# Shaping a nanobody against an Arm DNA-binding domain

The target is an Arm DNA-binding domain-containing protein from Chitinophagaceae, possibly just one domain of it.

Target sequence: MCKCSKIRRDGTSLIFIQYCYTSDKRTLLNTEVAIPPAYWKRSRIAANLPEIFGDPEALNKRLKAMLRIVEDIISHAVQKKIIDLLTFVKGTFKPDVGEKML

Starting nanobody (VHH): QVQLQESGGGLVQAGGSLRLSCAASGSIDDFDINGWYRQAPGKEREFVAAIYSRGVTQYADSVKGRFTISRDNAKNTVYLQMNSLKPEDTAVYYCAVIPMFLGEPDYWGQGTQVTVSS

Predicted starting complex, target first:
Amino acid sequence: MCKCSKIRRDGTSLIFIQYCYTSDKRTLLNTEVAIPPAYWKRSRIAANLPEIFGDPEALNKRLKAMLRIVEDIISHAVQKKIIDLLTFVKGTFKPDVGEKML
Amino acid sequence: QVQLQESGGGLVQAGGSLRLSCAASGSIDDFDINGWYRQAPGKEREFVAAIYSRGVTQYADSVKGRFTISRDNAKNTVYLQMNSLKPEDTAVYYCAVIPMFLGEPDYWGQGTQVTVSS
């Protein structure tokens, strides 16, 4: 497992959601949210995130909305008996789901 | 930072039932995935069941209809109710907490032995 995303030239790292069906197979879902790693606290963006990187409350809302949508995709795939859950979840996830919630 | 402790394993006759518990300590995120995996001697560890933060459940085909995963958030405990047990269910059962965000390690319990005799 990669311990962290690559740090970009602006000092930020992309936040990824991971979905795992088995212990050794995972798919990574790009949220397109990027912040400096120092402000990532256990599953949320710290409240003291510098304003130039965005509003931490709004960004955390987007991330939470994305997780809920991922769970809905999984629930749908299970209900429809989709054979390759990892591929289906990856192909269905759209990083702009937070915009739908606005 | 999360420690997991399984309990409830043991020896049971085919057709019997067991309930496994997984108590968690430390900081667990609301969105972490709670799961059960098992490993029989000489085989790879395989997925058994998972429960997601909103209560969505997922099961391996081999256990659907016989096993039920549930969670008590107040006790920070996840359960696996295993009914109609078969000898092929014999394995070490592991609970796991799998963070939904990359960068956090997976957390695993030490395992509890389930042995189903014919």

The site on the target spans strands that include I15 to T22, a loop carrying W40, R42 and S43, and a helical face from L63 to V78. The nanobody's CDR1 lies by the loop, CDR2 meets the helical face, and CDR3 reaches all three parts. Numbering is sequential along each chain and follows no antibody scheme.

Every structure and effect on binding here is computed, with none measured in an experiment. Each candidate alters the current lead, the best nanobody so far.

## The helical face and the strand edge

Problem 1. What do V56R in CDR2 and P99Q in CDR3 do to the starting design?

Solution. Predicted affinity decreases sharply. V56 rests against target S75, and P99 makes a backbone hydrogen bond to target Q18. The candidate cannot be placed reliably, so contacts cannot show which change is responsible.

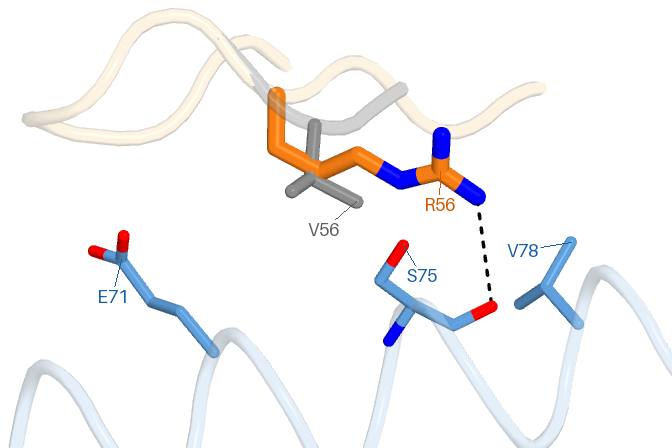
V56R is shown near target E71, S75 and V78, with the old side chain gray, the new one orange and target residues blue. Each close-up shows one of several predicted models, with close polar atoms joined by dashes; only those that persist from model to model count as bonds in the text.

Problem 2. How does R54D in CDR2 fare with P105F in CDR3?

Solution. The predicted loss is large. R54 forms a salt bridge with target D72 and hydrogen bonds with target R68 and E71, while P105 hardly reaches the target. The new binding geometry is uncertain, but aspartate would plausibly be repelled by this acidic patch.

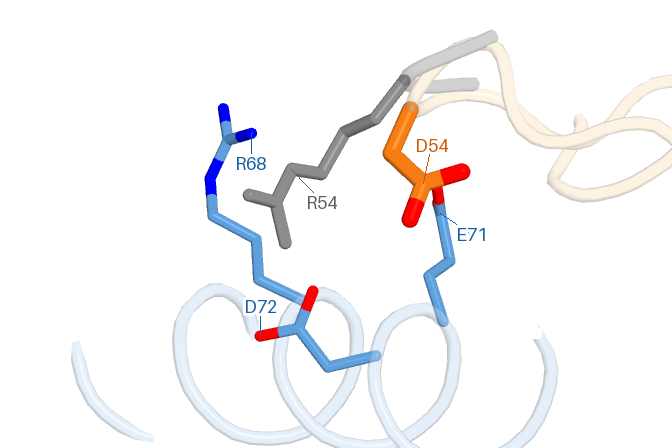
R54D is shown near target R68, E71 and D72, with the candidate laid onto the earlier design's pose.

Problem 3. What follows from F31I in CDR1 and L102R in CDR3?

Solution. Predicted affinity holds about level, and the starting design stays. I31 keeps target L67 but trades target K64 for S43. R102 preserves leucine's packing against target F16 and L28 and its backbone bond to F16. Its added hydrogen bond to the backbone of target C4 brings no evident net benefit.

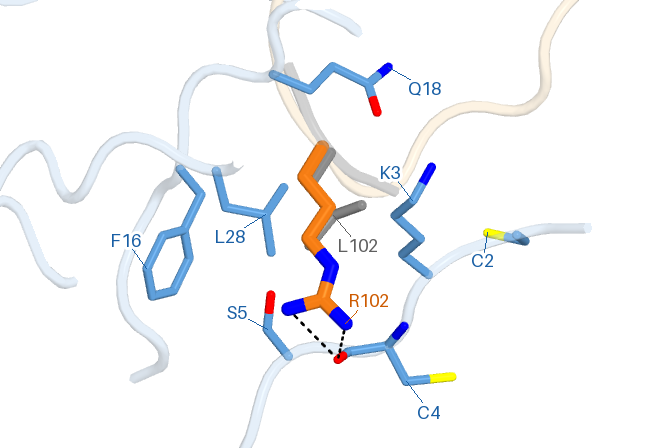
L102R is shown among target C4, F16 and L28.

## The target loop and its hydrophobic neighbors

Problem 4. What happens with S53P in CDR2 and E104I in CDR3?

Solution. Predicted affinity increases, making this the current lead. P53 gives up serine's hydrogen bond to target E71, and I104 lies against target R42 as glutamate does. Binder D29 gains a salt bridge to that arginine, and binder F31 reaches target S43. Proline may also stiffen CDR2, but neither change is tested alone.

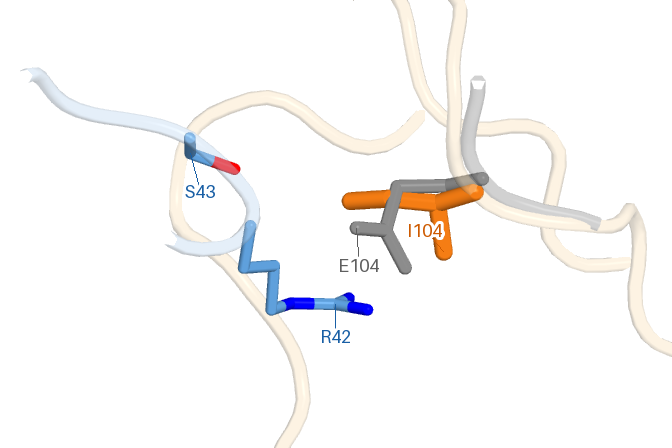
E104I is shown beside target R42 and S43.

Problem 5. How does the current lead respond to R54G and, in CDR3, F101L?

Solution. The pair is expected to hurt badly. G54 keeps the backbone bond to target E71 but loses the salt bridge to target D72. F101 fills a pocket of target I15, I17, W40, S43, L63 and L67, where the smaller leucine misses I15 and L63. Binder D29 and D32 also lose their salt bridges to target R42.

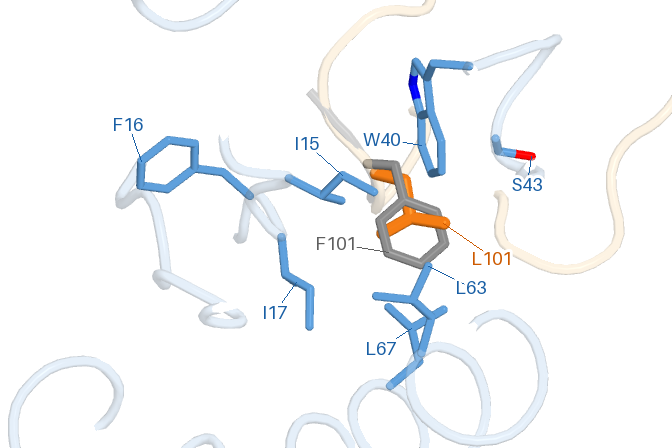
F101L is shown among target I15, I17, W40, L63 and L67.

Problem 6. What about F101Y with P105R, both in CDR3?

Solution. Predicted affinity decreases. Tyrosine touches the same pocket residues, and position 105 has no lasting contact before or after, so contacts leave the result unexplained. One possibility is the cost of burying a hydroxyl among mostly nonpolar side chains.

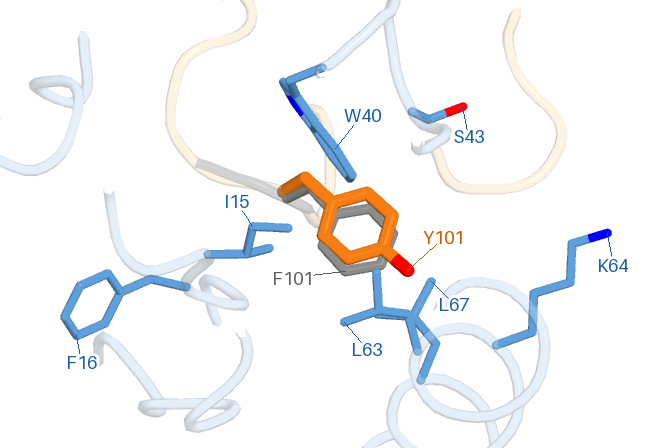
F101Y is shown among target I15, W40, L63 and L67.

Problem 7. What is the effect of Y52A in CDR2 with Y107F in CDR3?

Solution. There is a predicted loss. The Y52 ring lies against target Y19, E71 and I74, contacts that alanine cannot maintain. Y107 only grazes target R42, so the missing ring at 52 is the likelier cause.

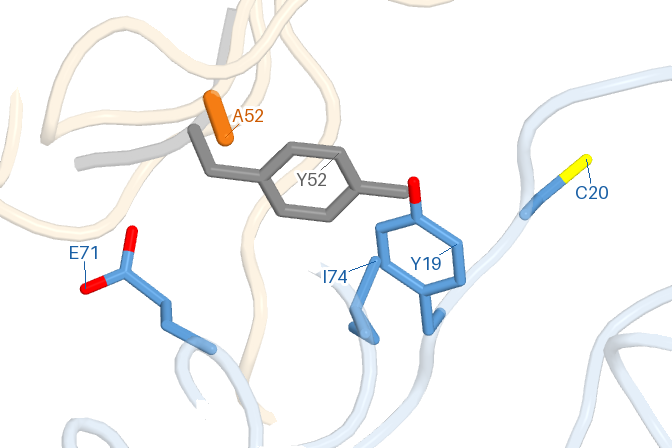
Y52A is shown near target Y19, E71 and I74.

Problem 8. Where do P53R and F101G take the design?

Solution. Predicted affinity decreases steeply, and no dependable model of the complex emerges. Glycine has no side chain to fill the pocket, which probably matters more than replacing P53, with its faint contact to target E71.

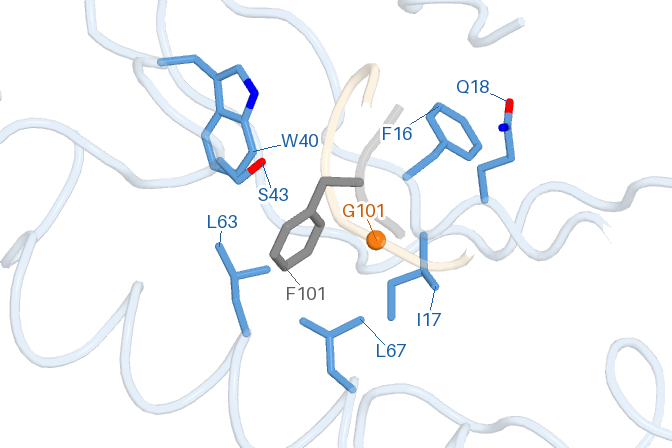
F101G is shown among target I17, W40, L63 and L67.

Problem 9. How do Y52M and F101Q compare with the current lead?

Solution. They bring a large predicted loss. Two well-packed rings give way to flexible chains, and glutamine seems too polar for the pocket. This remains an inference, since the candidate's placement is unresolved.

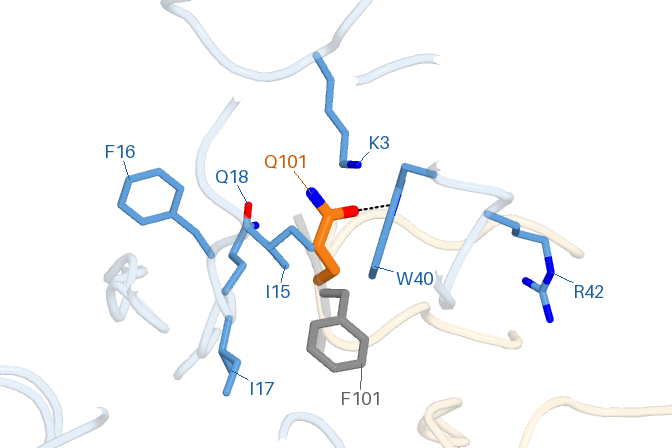
F101Q is shown near target I15, I17 and W40.

Problem 10. What results from P99K together with F101L?

Solution. These changes are expected to hurt. K99 retains the backbone bond to target Q18, but L101 loses target I15, I17 and L63, and the salt bridges to target R42 disappear again. The loss is milder than in candidate 5, suggesting that R54G carries its own cost there.

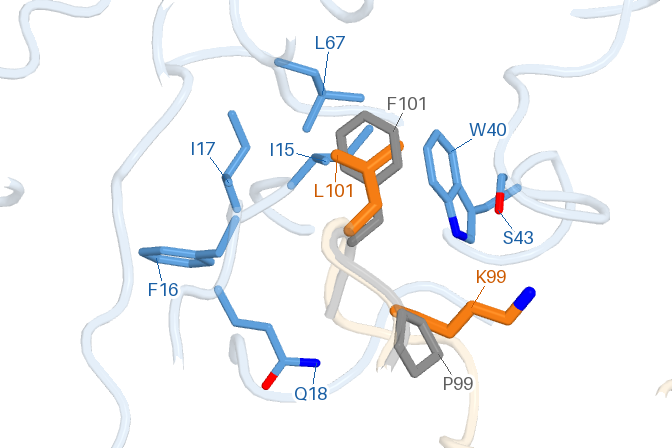
F101L and P99K are shown near target I17, Q18, W40 and L67.

Problem 11. How does G55K in CDR2 combine with F101Y?

Solution. Predicted affinity decreases. G55 brushes target E71, K55 finds no stable partner, and Y101 keeps the pocket contacts. Both tyrosine candidates fall behind, which points toward the hydroxyl, although the contacts reveal no penalty.

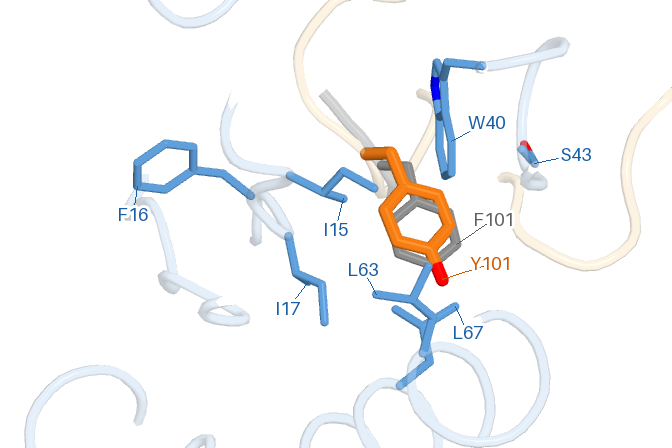
F101Y is shown among target I15, I17, W40 and L63.

## Around target E71 and along the rim

Problem 12. What comes of Y52F and V56T, both in CDR2?

Solution. A predicted gain makes this the current lead. F52 keeps the ring's contacts with target Y19, E71 and I74. Threonine, similar in shape to valine but carrying a hydroxyl, still sits against target E71 and S75 and adds side-chain and backbone hydrogen bonds to E71. These bonds are a plausible explanation, though Y52F may contribute.

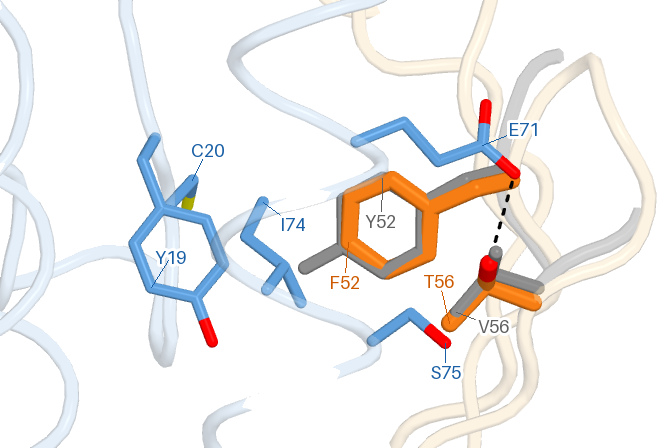
Y52F and V56T are shown near target Y19, E71, I74 and S75.

Problem 13. What do F52A and, in CDR3, M100Y do?

Solution. They are expected to hurt greatly. A52 loses target Y19 and I74, and binder G55 and T56 lose their backbone bonds to target E71, so the ring may help seat CDR2. Y100 keeps methionine's backbone pairing with target Q18 and contact with target L67, but loses target V70.

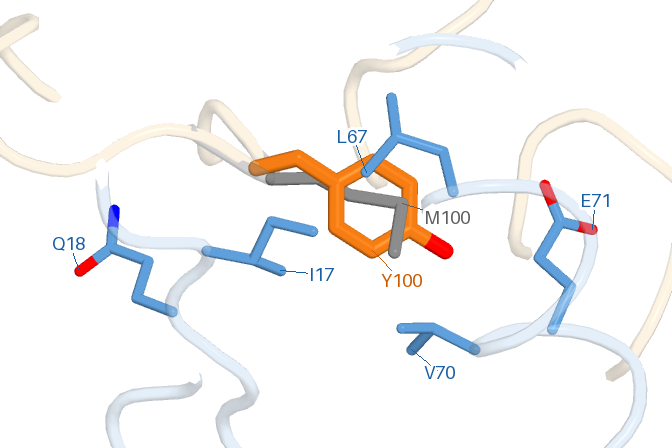
M100Y is shown near target Q18, L67 and V70.

Problem 14. How does P53K fare alongside D106E in CDR3?

Solution. Predicted affinity is essentially unchanged, and neither change is kept. Like proline, K53 only skims target E71. E106 loses aspartate's salt bridge to target R26, and CDR1 loses some contacts with the target loop. A new contact between binder M100 and target I17 may partly compensate.

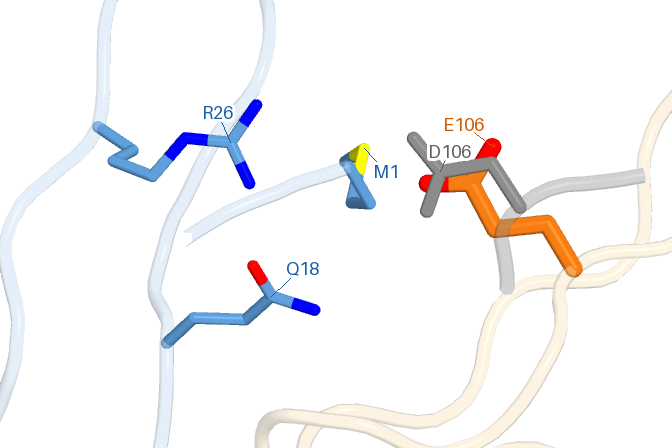
D106E is shown near target M1, Q18 and R26.

Problem 15. What happens when F31S accompanies I104E?

Solution. Predicted affinity increases, and this becomes the current lead. S31 gives up most of the ring's contact with target S43, K64 and L67. The restored E104 loses isoleucine's contact with target S43 but stays against target R42 and hydrogen bonds to its backbone. An acid may suit this basic neighbor, yet candidate 4 improves while removing it, so any benefit may depend on the surrounding residues.

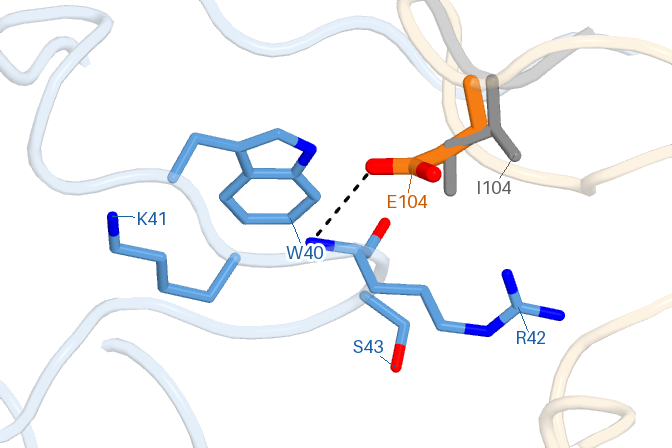
I104E is shown beside target W40, K41, R42 and S43.

Problem 16. What is the effect of Q58L in CDR2 with L102P in CDR3?

Solution. The result is a predicted loss. L58 gains hydrophobic contacts with target I74, V78 and L85 but forfeits the hydrogen bond to target Y19. P102, lacking a backbone NH, loses the bond to target F16, along with packing against target L28. The new contacts apparently fail to repay these losses.

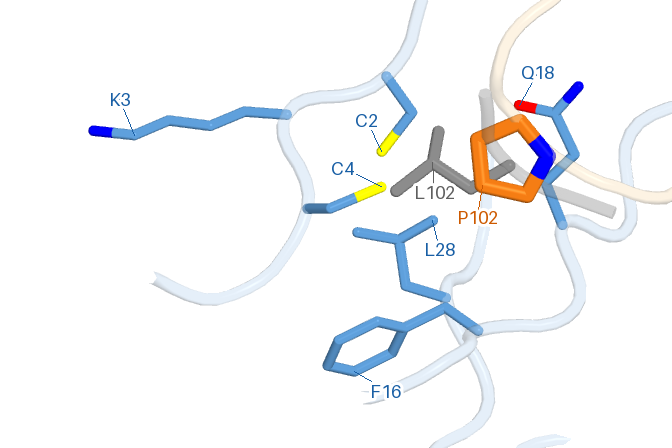
L102P is shown near target C2, C4, F16 and L28.

## The interface as a whole

Candidate 15 is the best design overall, with a large predicted gain over the start. It carries F31S, Y52F, S53P and V56T, with position 104 back at glutamate, and its interface is modelled with confidence.

Final sequence: QVQLQESGGGLVQAGGSLRLSCAASGSIDDSDINGWYRQAPGKEREFVAAIFPRGTTQYADSVKGRFTISRDNAKNTVYLQMNSLKPEDTAVYYCAVIPMFLGEPDYWGQGTQVTVSS

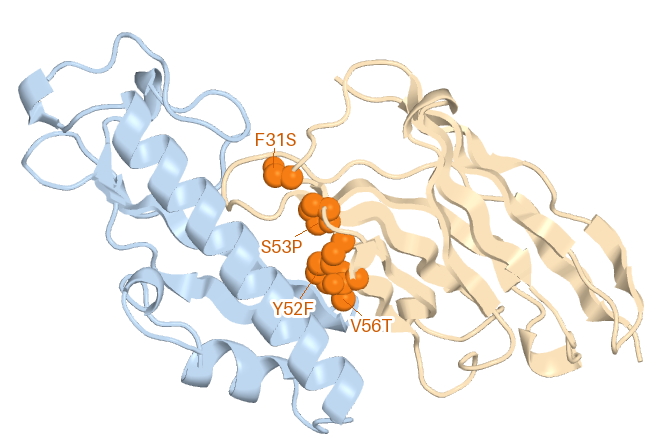
The final complex is shown with the target pale blue, the binder pale orange and side chains that differ from the start as orange spheres.

In CDR3, the predictions favor phenylalanine at 101 for the target's hydrophobic pocket. Every candidate with a smaller or more polar residue there does worse, though always alongside a second change. Binder positions 99, 100 and 102 hold the target strand through backbone hydrogen bonds, so proline at 102 looks best avoided.

In CDR2, they favor an aromatic ring at 52, arginine at 54 facing target D72, threonine at 56 bonding to target E71, and glutamine at 58 reaching target Y19. Alanine at 52 and glycine or aspartate at 54 all accompany predicted losses.

At the rim, binder D29, D32 and E104 surround target R42, while binder positions 31, 53 and 106 appear more tolerant. Overall, the predictions favor keeping both rings and the backbone pairing intact, with polar partners matched to the target's charged patches.